A small helical protein offers a binder an awkward chemical mixture: nonpolar side chains that need covering lie among lysines, polar groups and loop backbone, all of which must give up water when a partner arrives. The target here is a bacterial helix-turn-helix protein, and the binder is a nanobody. All structures and effects on binding are computed estimates that have not been tested by experiment.

Target sequence: MDKKEKIKQDFGSHLQKLRVSKDLSIRKLASRSNLEYSQVQRIEQGKVNITLSTIHALAEGLEISTAELFTY

Starting nanobody: QVQLQESGGGLVAAGGSLRLSCAASGNLDNVFLMGWYRQAPGKERELVASIEDDGKIAYADSVKGRFTISRDNAKNTVYLAMASLKPEDTAVYYCAAIVLFDDDPDEPDLLPVPYWGQGTQVTVSS

Computed backbone of the complex, before any changes:
Amino acid sequence: MDKKEKIKQDFGSHLQKLRVSKDLSIRKLASRSNLEYSQVQRIEQGKVNITLSTIHALAEGLEISTAELFTY
Amino acid sequence: QVQLQESGGGLVAAGGSLRLSCAASGNLDNVFLMGWYRQAPGKERELVASIEDDGKIAYADSVKGRFTISRDNAKNTVYLAMASLKPEDTAVYYCAAIVLFDDDPDEPDLLPVPYWGQGTQVTVSS
């Protein structure tokens, strides 16, 4: 597995774990983060890089601090 | 590449204080967040405190009012001042730096890459 692909997959898998632990659907997290459903879906699948603003938006939608996105 | 070296851990009595240090070296240009995390035996790693490049600070609820994160940019060092320590604070404490890596100049999005230190043990005796 490419090192860059593993980095994206690890973040995406952790994001999914956090979302599920808060009993949120992809659609609900996207809505709370002001992101598109497909954008959240592709991030969780490890298919895309993300912007800093998207990192902050996801943390806001999950109601966690930004640093909690990186506990994995 | 970022290298992180923690120091300052040890054995301390309940109610005591410790100060952890994390010296960062290597390519630090795109570090957007540095933080302290901890992991006790049989538990998941948890955030303790973080500081973003714009100065925004976050603490875990369990340490608010007792721990203080700070940064010395001249030394590329982040500190965790721990006071009023409790046995529950016993854990391995890890420093982390989160780097936004530009892996493709034709693509505008970035790759968030976490770097970890090797950890320093903090043990608080009752």

Residues are numbered sequentially along each chain, without an antibody numbering scheme. At the outset, the binder's CDR1 lies against the target's Leu52, Thr66, Ala67 and Phe70, while CDR3 runs across Lys4, Ile7, Lys8 and the loop containing Asn49 and Ile50. Each variant is built on the best design so far, the template, and compared with it.

The first variant has tyrosine in place of Leu110, a CDR3 residue whose backbone hydrogen-bonds to that of the target's Ile50. The substitution is expected to enhance affinity and enters the template. The backbone bond persists, and the binder's Pro112 trades the target's Ile55 for Phe11. Tyrosine adds no contact of its own, so it may act by adjusting how the loop sits.

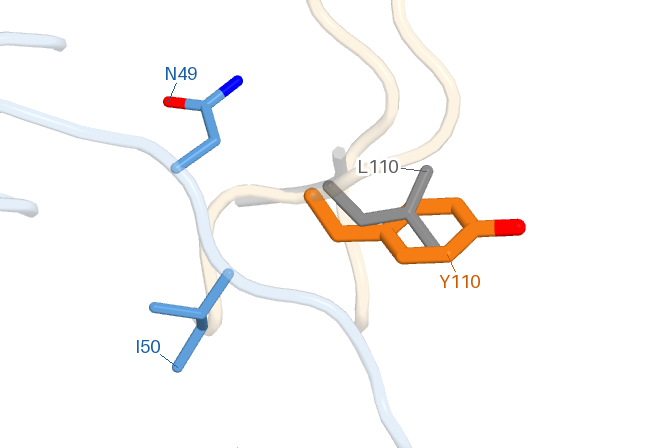
Tyrosine in place of Leu110 beside the target's Asn49 and Ile50, with the old side chain gray, the new one orange and target residues blue. In every panel, a dashed line is a polar contact in that particular model; the text goes by what most predictions agree on, which may be fewer bonds.

Next comes methionine in place of Ile98, which rests on the target's Phe70 from the base of CDR3. This variant ranks worse. Methionine still reaches the ring, and the binder's Glu52 adds packing against the target's Thr66. Perhaps a flexible chain supports this spot less well than a compact, β-branched one.

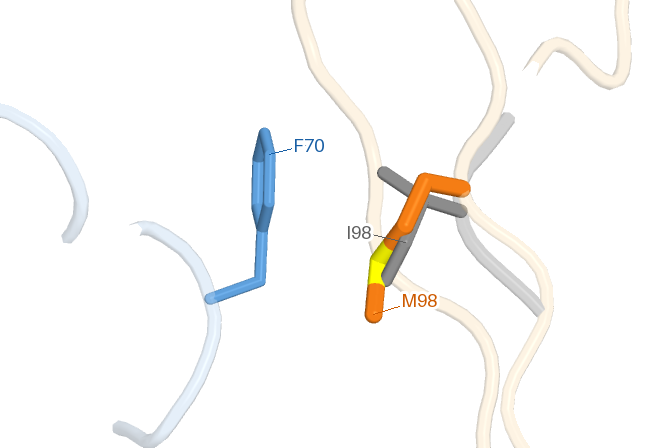
Methionine in place of Ile98, with the target's Phe70.

Tryptophan in place of Tyr110 enlarges the residue paired with the target's Ile50 backbone. Predicted affinity falls. The hydrogen bond survives, but the binder's Pro112 returns from Phe11 to Ile55, suggesting that the larger ring undoes the loop's adjustment.

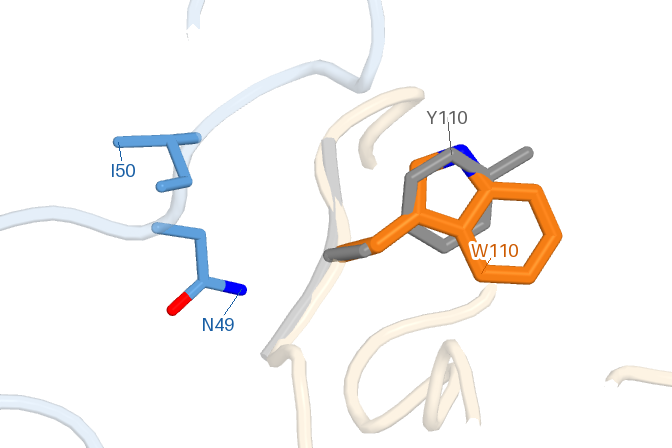
Tryptophan in place of Tyr110, near the target's Asn49 and Ile50.

Two CDR3 substitutions then come together: tyrosine in place of Asp103, which touches the target's Lys4 and hydrogen-bonds to Asn49, and valine in place of Pro112, which lies against Phe11, Ile50 and Phe70. The ranking hardly moves, and neither is kept. Tyrosine retains Lys4 without the hydrogen bond, valine swaps Phe11 for Ile55, and the binder's Leu111 leaves Asn49. Either both substitutions are tolerated or one offsets the other.

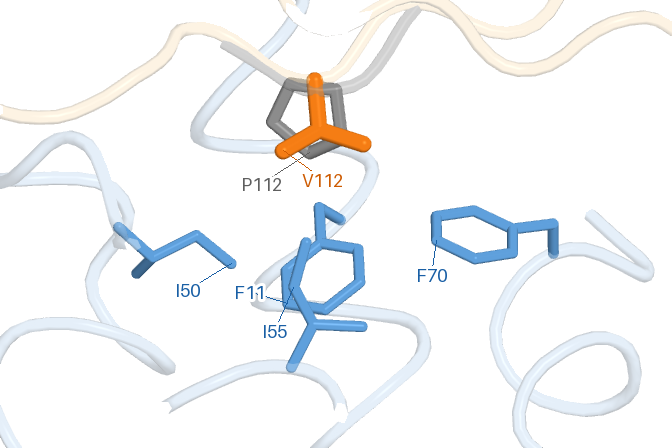
Valine in place of Pro112, among the target's Phe11, Ile50, Ile55 and Phe70.

Leucine in place of Ile98 puts an isomer at the contact with the target's Phe70. It is expected to reduce affinity. The contact remains, but the binder's Pro112 shifts from Phe11 to Ile55 and its Pro114 loses a contact with the target's Tyr72. With size and hydrophobicity essentially unchanged, the position of the branch probably matters to the rest of CDR3.

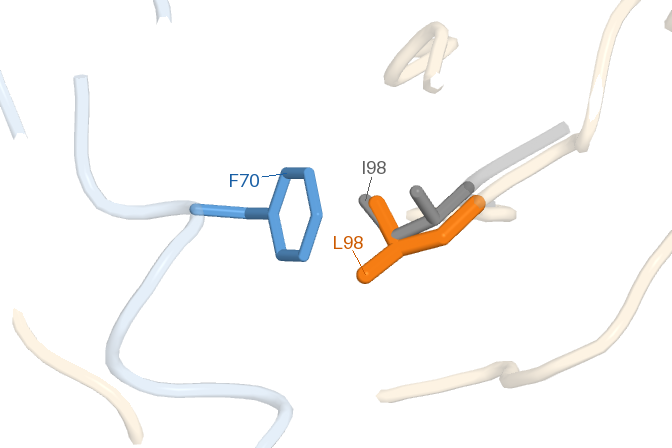
Leucine in place of Ile98, with the target's Phe70.

Asparagine in place of Asp103 removes the charge from the side chain that meets the target's Lys4 and Asn49. The result ranks worse. Asparagine touches Lys4 but makes no hydrogen bond to Asn49. A carboxylate plausibly suits the neighboring lysine better, although the earlier paired variant dispenses with it at no net cost.

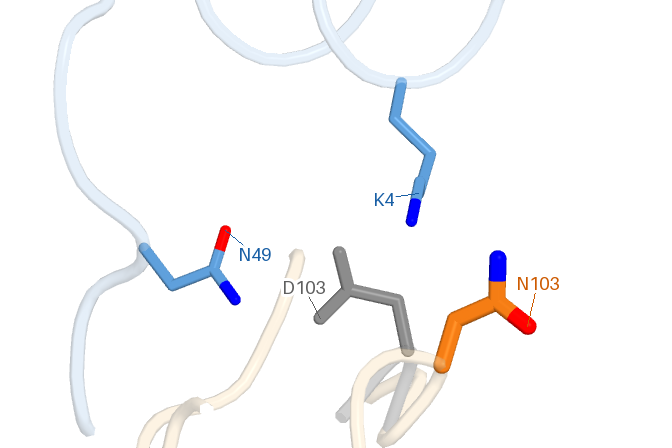
Asparagine in place of Asp103, beside the target's Lys4 and Asn49.

Serine in place of Asp29 in CDR1 and leucine in place of Phe101 in CDR3 alter residues with no lasting hold on the target. Expected affinity is about the same, and the template stands. Neither new residue engages the target, and the binder's Leu111 loses Asn49 with little apparent consequence.

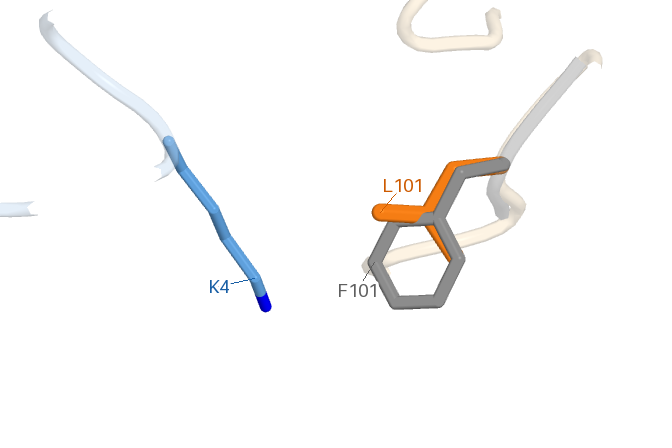
Leucine in place of Phe101, shown with the target's Lys4.

Asparagine in place of Leu111 changes a CDR3 side chain nestled among the target's Lys4, Ile7, Lys8 and Asn49. This is expected to reduce affinity. Asparagine gains a hydrogen bond to Asn49 but lets go of Lys4, while the binder's Glu52 and Asp103 lose their bonds to Thr66 and Asn49, respectively. Lysine stems are hydrocarbon, so together with Ile7 they probably form a greasier seat than their charges suggest.

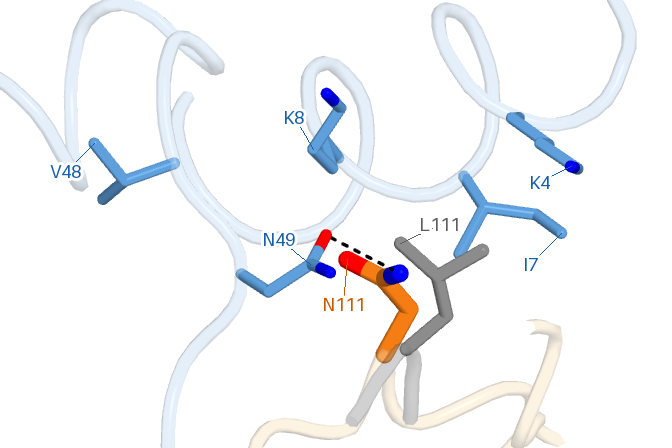
Asparagine in place of Leu111, with the target's Lys4, Ile7, Lys8, Val48 and Asn49.

Another CDR3 pair puts arginine in place of Tyr110, the backbone partner of the target's Ile50, and threonine in place of Val113, which touches Ile7. The variant ranks below the template. Threonine keeps Ile7, but arginine only grazes the target loop and the backbone bond is gone. The binder's Asp103 also releases Lys4 and Asn49. A loosened CDR3 is a likely cause, though neither substitution can be singled out.

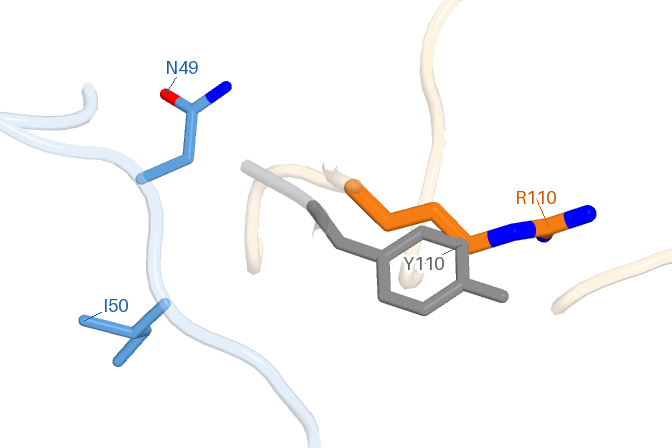
Arginine in place of Tyr110, near the target's Asn49 and Ile50.

In CDR2, arginine in place of Ala58 lengthens a residue that just brushes the target's Ser65. The ranking is essentially unchanged, so alanine stays. Arginine finds no stable partner. The binder's Tyr110 gains the target's Leu52, while its Glu44 loses a salt bridge with Lys17 and its Glu52 a hydrogen bond to His56, so those polar links may be dispensable.

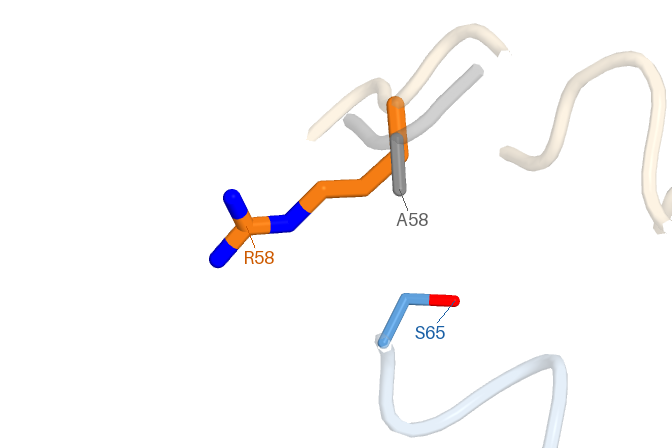
Arginine in place of Ala58, with the target's Ser65.

Asparagine in place of Ile98 brings a polar group to the contact with the target's Phe70. Modeled affinity drops. Asparagine still touches the ring, joined by the binder's Leu33, but Pro112 and Pro114 lose the target's Phe11 and Tyr72, respectively. Since methionine and leucine also fall short, this position seems to need isoleucine's shape as well as its nonpolar surface.

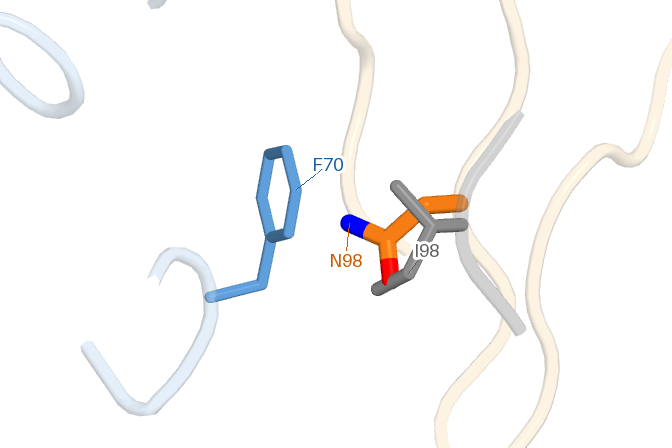
Asparagine in place of Ile98, with the target's Phe70.

Phenylalanine in place of Leu100 enlarges a CDR3 side chain that leans on the target's Leu52. It ranks worse. The ring extends to Thr51 and Ile55, yet the binder's Asp103 comes away from Lys4 and Asn49, and its Asp109 from Ile50. The added bulk apparently gains local contact by displacing other parts of the loop.

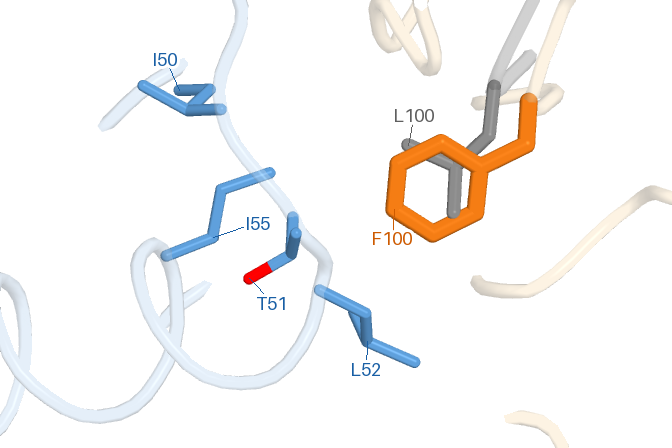
Phenylalanine in place of Leu100, among the target's Ile50, Thr51, Leu52 and Ile55.

Glutamine in place of the binder's Glu52 neutralizes a CDR2 residue that hydrogen-bonds to the target's His56 and Thr66. This is expected to enhance affinity, and the variant becomes the template. Glutamine keeps only the Thr66 bond; the binder's Tyr110 gains the target's Leu52, and its Leu33 leaves Thr66. An amide is cheaper to remove from water than a carboxylate, which may outweigh the lost bond.

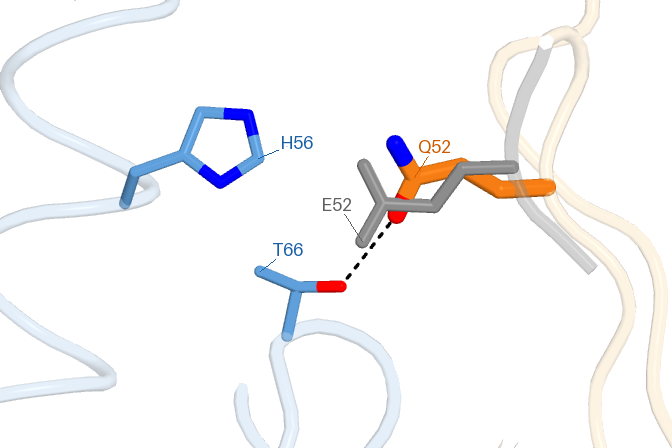
Glutamine in place of Glu52, beside the target's His56 and Thr66.

Valine in place of Tyr110 shrinks a residue that now touches the target's Leu52 as well as bonding to Ile50. It ranks level with the template, which keeps tyrosine. The backbone bond holds, and valine and the binder's Pro108 both meet the target's Thr51, while Gln52 loses its Thr66 bond and Leu100 slips off the target's Leu52 and Ile55. Gains and losses may balance, and a ring does not appear essential here.

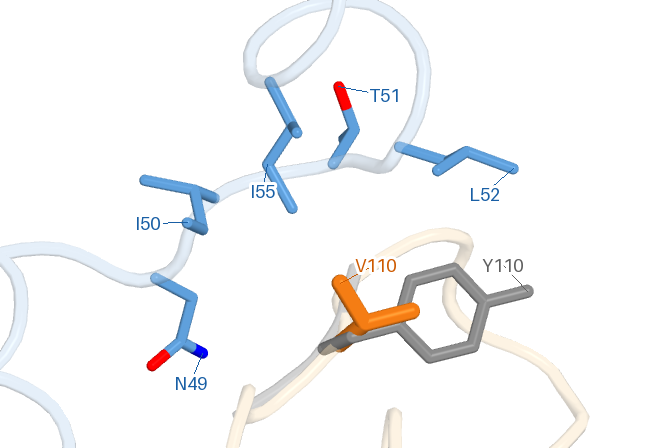
Valine in place of Tyr110, with the target's Asn49, Ile50, Thr51, Leu52 and Ile55.

Tryptophan in place of Asp103 removes a side chain that, in this template, forms a salt bridge with the target's Lys4 and a hydrogen bond to Asn49. The variant ranks far worse. Tryptophan merely lies against Lys4. The binder's Asp109 loses a bond to Asn49, its Leu100 leaves Ile55, and its Phe32 trades Phe70 for His56. Losing the charge pair while accommodating so large a ring probably unsettles the wider interface.

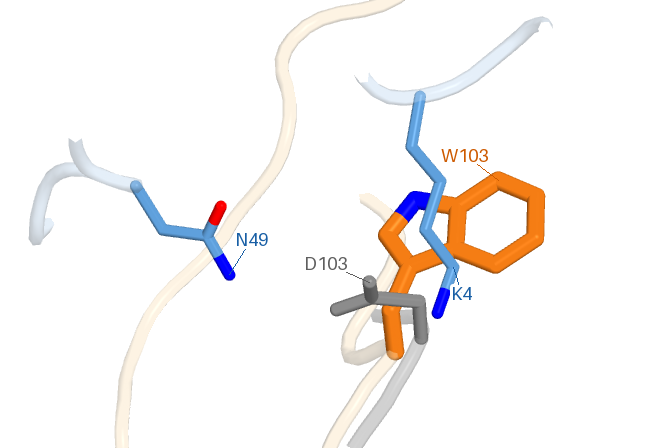
Tryptophan in place of Asp103, near the target's Lys4 and Asn49.

The next variant combines serine in place of Asp53, a CDR2 residue without a persistent target contact, and glycine in place of Asp109, which hydrogen-bonds to the target's Asn49 and touches Ile50 and Thr51. It ranks better, and both substitutions are carried forward. Serine stays clear of the target and glycine only skims it. The binder's Glu107 now meets Asn49, while Asp103 gives up its bond there. Shedding negative charge or freeing the CDR3 backbone could help, but the contacts do not explain the gain or say which substitution supplies it.

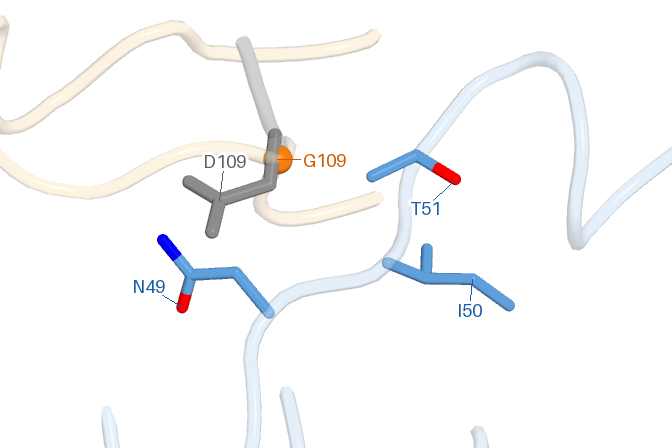
Glycine in place of Asp109, beside the target's Asn49, Ile50 and Thr51.

Serine in place of Leu111 puts a small polar residue where leucine meets the target's Lys4, Ile7, Lys8 and Asn49. A reduction in affinity is expected. Serine makes only a hydrogen bond to Asn49. The binder's Glu107 adds a salt bridge with Lys8, and both it and Gly109 gain backbone hydrogen bonds involving Asn49. As with asparagine, new polar links seem a poor exchange for leucine's nonpolar cover.

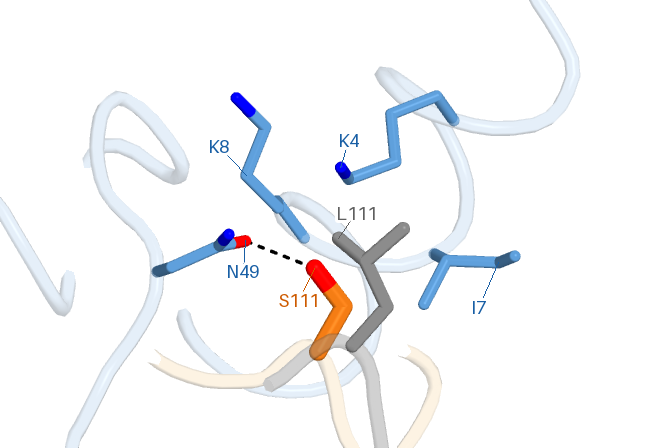
Serine in place of Leu111, with the target's Lys4, Ile7, Lys8 and Asn49.

Phenylalanine in place of Pro114 alters the CDR3 residue resting on the target's terminal Tyr72. Predicted affinity falls sharply. The ring reaches both Phe70 and Tyr72, but the framework's Tyr37 moves its hydrogen bond from the target's Ala67 backbone to that of Phe70. The binder's Leu47 also loses Glu68, and its Phe32 loses Ile55. Added bulk, or the loss of proline's backbone restraint, probably shifts the whole binding face.

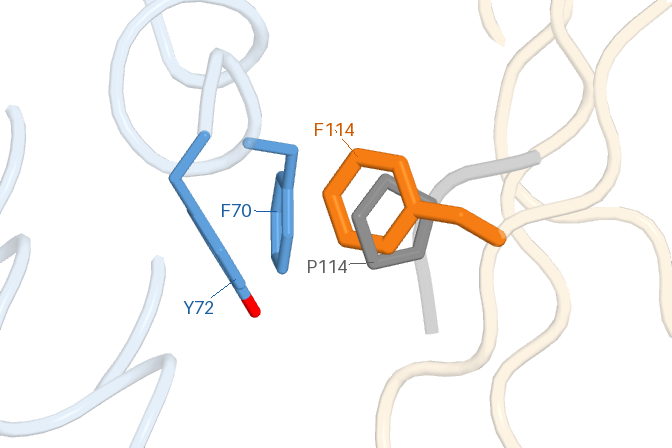
Phenylalanine in place of Pro114, against the target's Phe70 and Tyr72.

The best design overall carries glutamine in place of Glu52, serine in place of Asp53, glycine in place of Asp109 and tyrosine in place of Leu110. It ranks far better than the starting nanobody, and its interface is predicted with confidence.

Final nanobody: QVQLQESGGGLVAAGGSLRLSCAASGNLDNVFLMGWYRQAPGKERELVASIQSDGKIAYADSVKGRFTISRDNAKNTVYLAMASLKPEDTAVYYCAAIVLFDDDPDEPGYLPVPYWGQGTQVTVSS

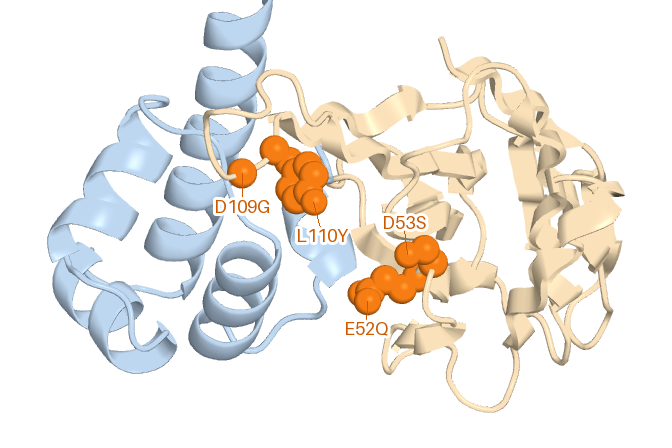
The whole final complex, with the target pale blue, the binder pale orange and side chains that differ from the start as orange spheres.

For this target, the predictions favor closely fitted nonpolar side chains. The binder's Phe32, Ile98, Leu100 and Pro112 cover the surface formed by the target's Phe11, Ile50, Leu52, Ile55 and Phe70, with isoleucine preferred at 98 and leucine over phenylalanine at 100. The binder's Leu111 suits the target's Ile7 and flanking lysines, and its Pro114 suits Tyr72.

Among polar contacts, the models favor an aspartate at binder position 103 facing the target's Lys4 and a neutral glutamine at 52 facing Thr66. They also favor preserving the backbone bond between position 110 and the target's Ile50, with tyrosine or valine serving there, and the bond from the binder's Tyr37 to the target's Ala67. Serine at 53 and glycine at 109 are supported only as a pair. What to avoid, by these predictions, is polar residues at binder positions 98 and 111, tryptophan at 103 or 110, and phenylalanine at 100 or 114, where extra local contact comes with losses elsewhere.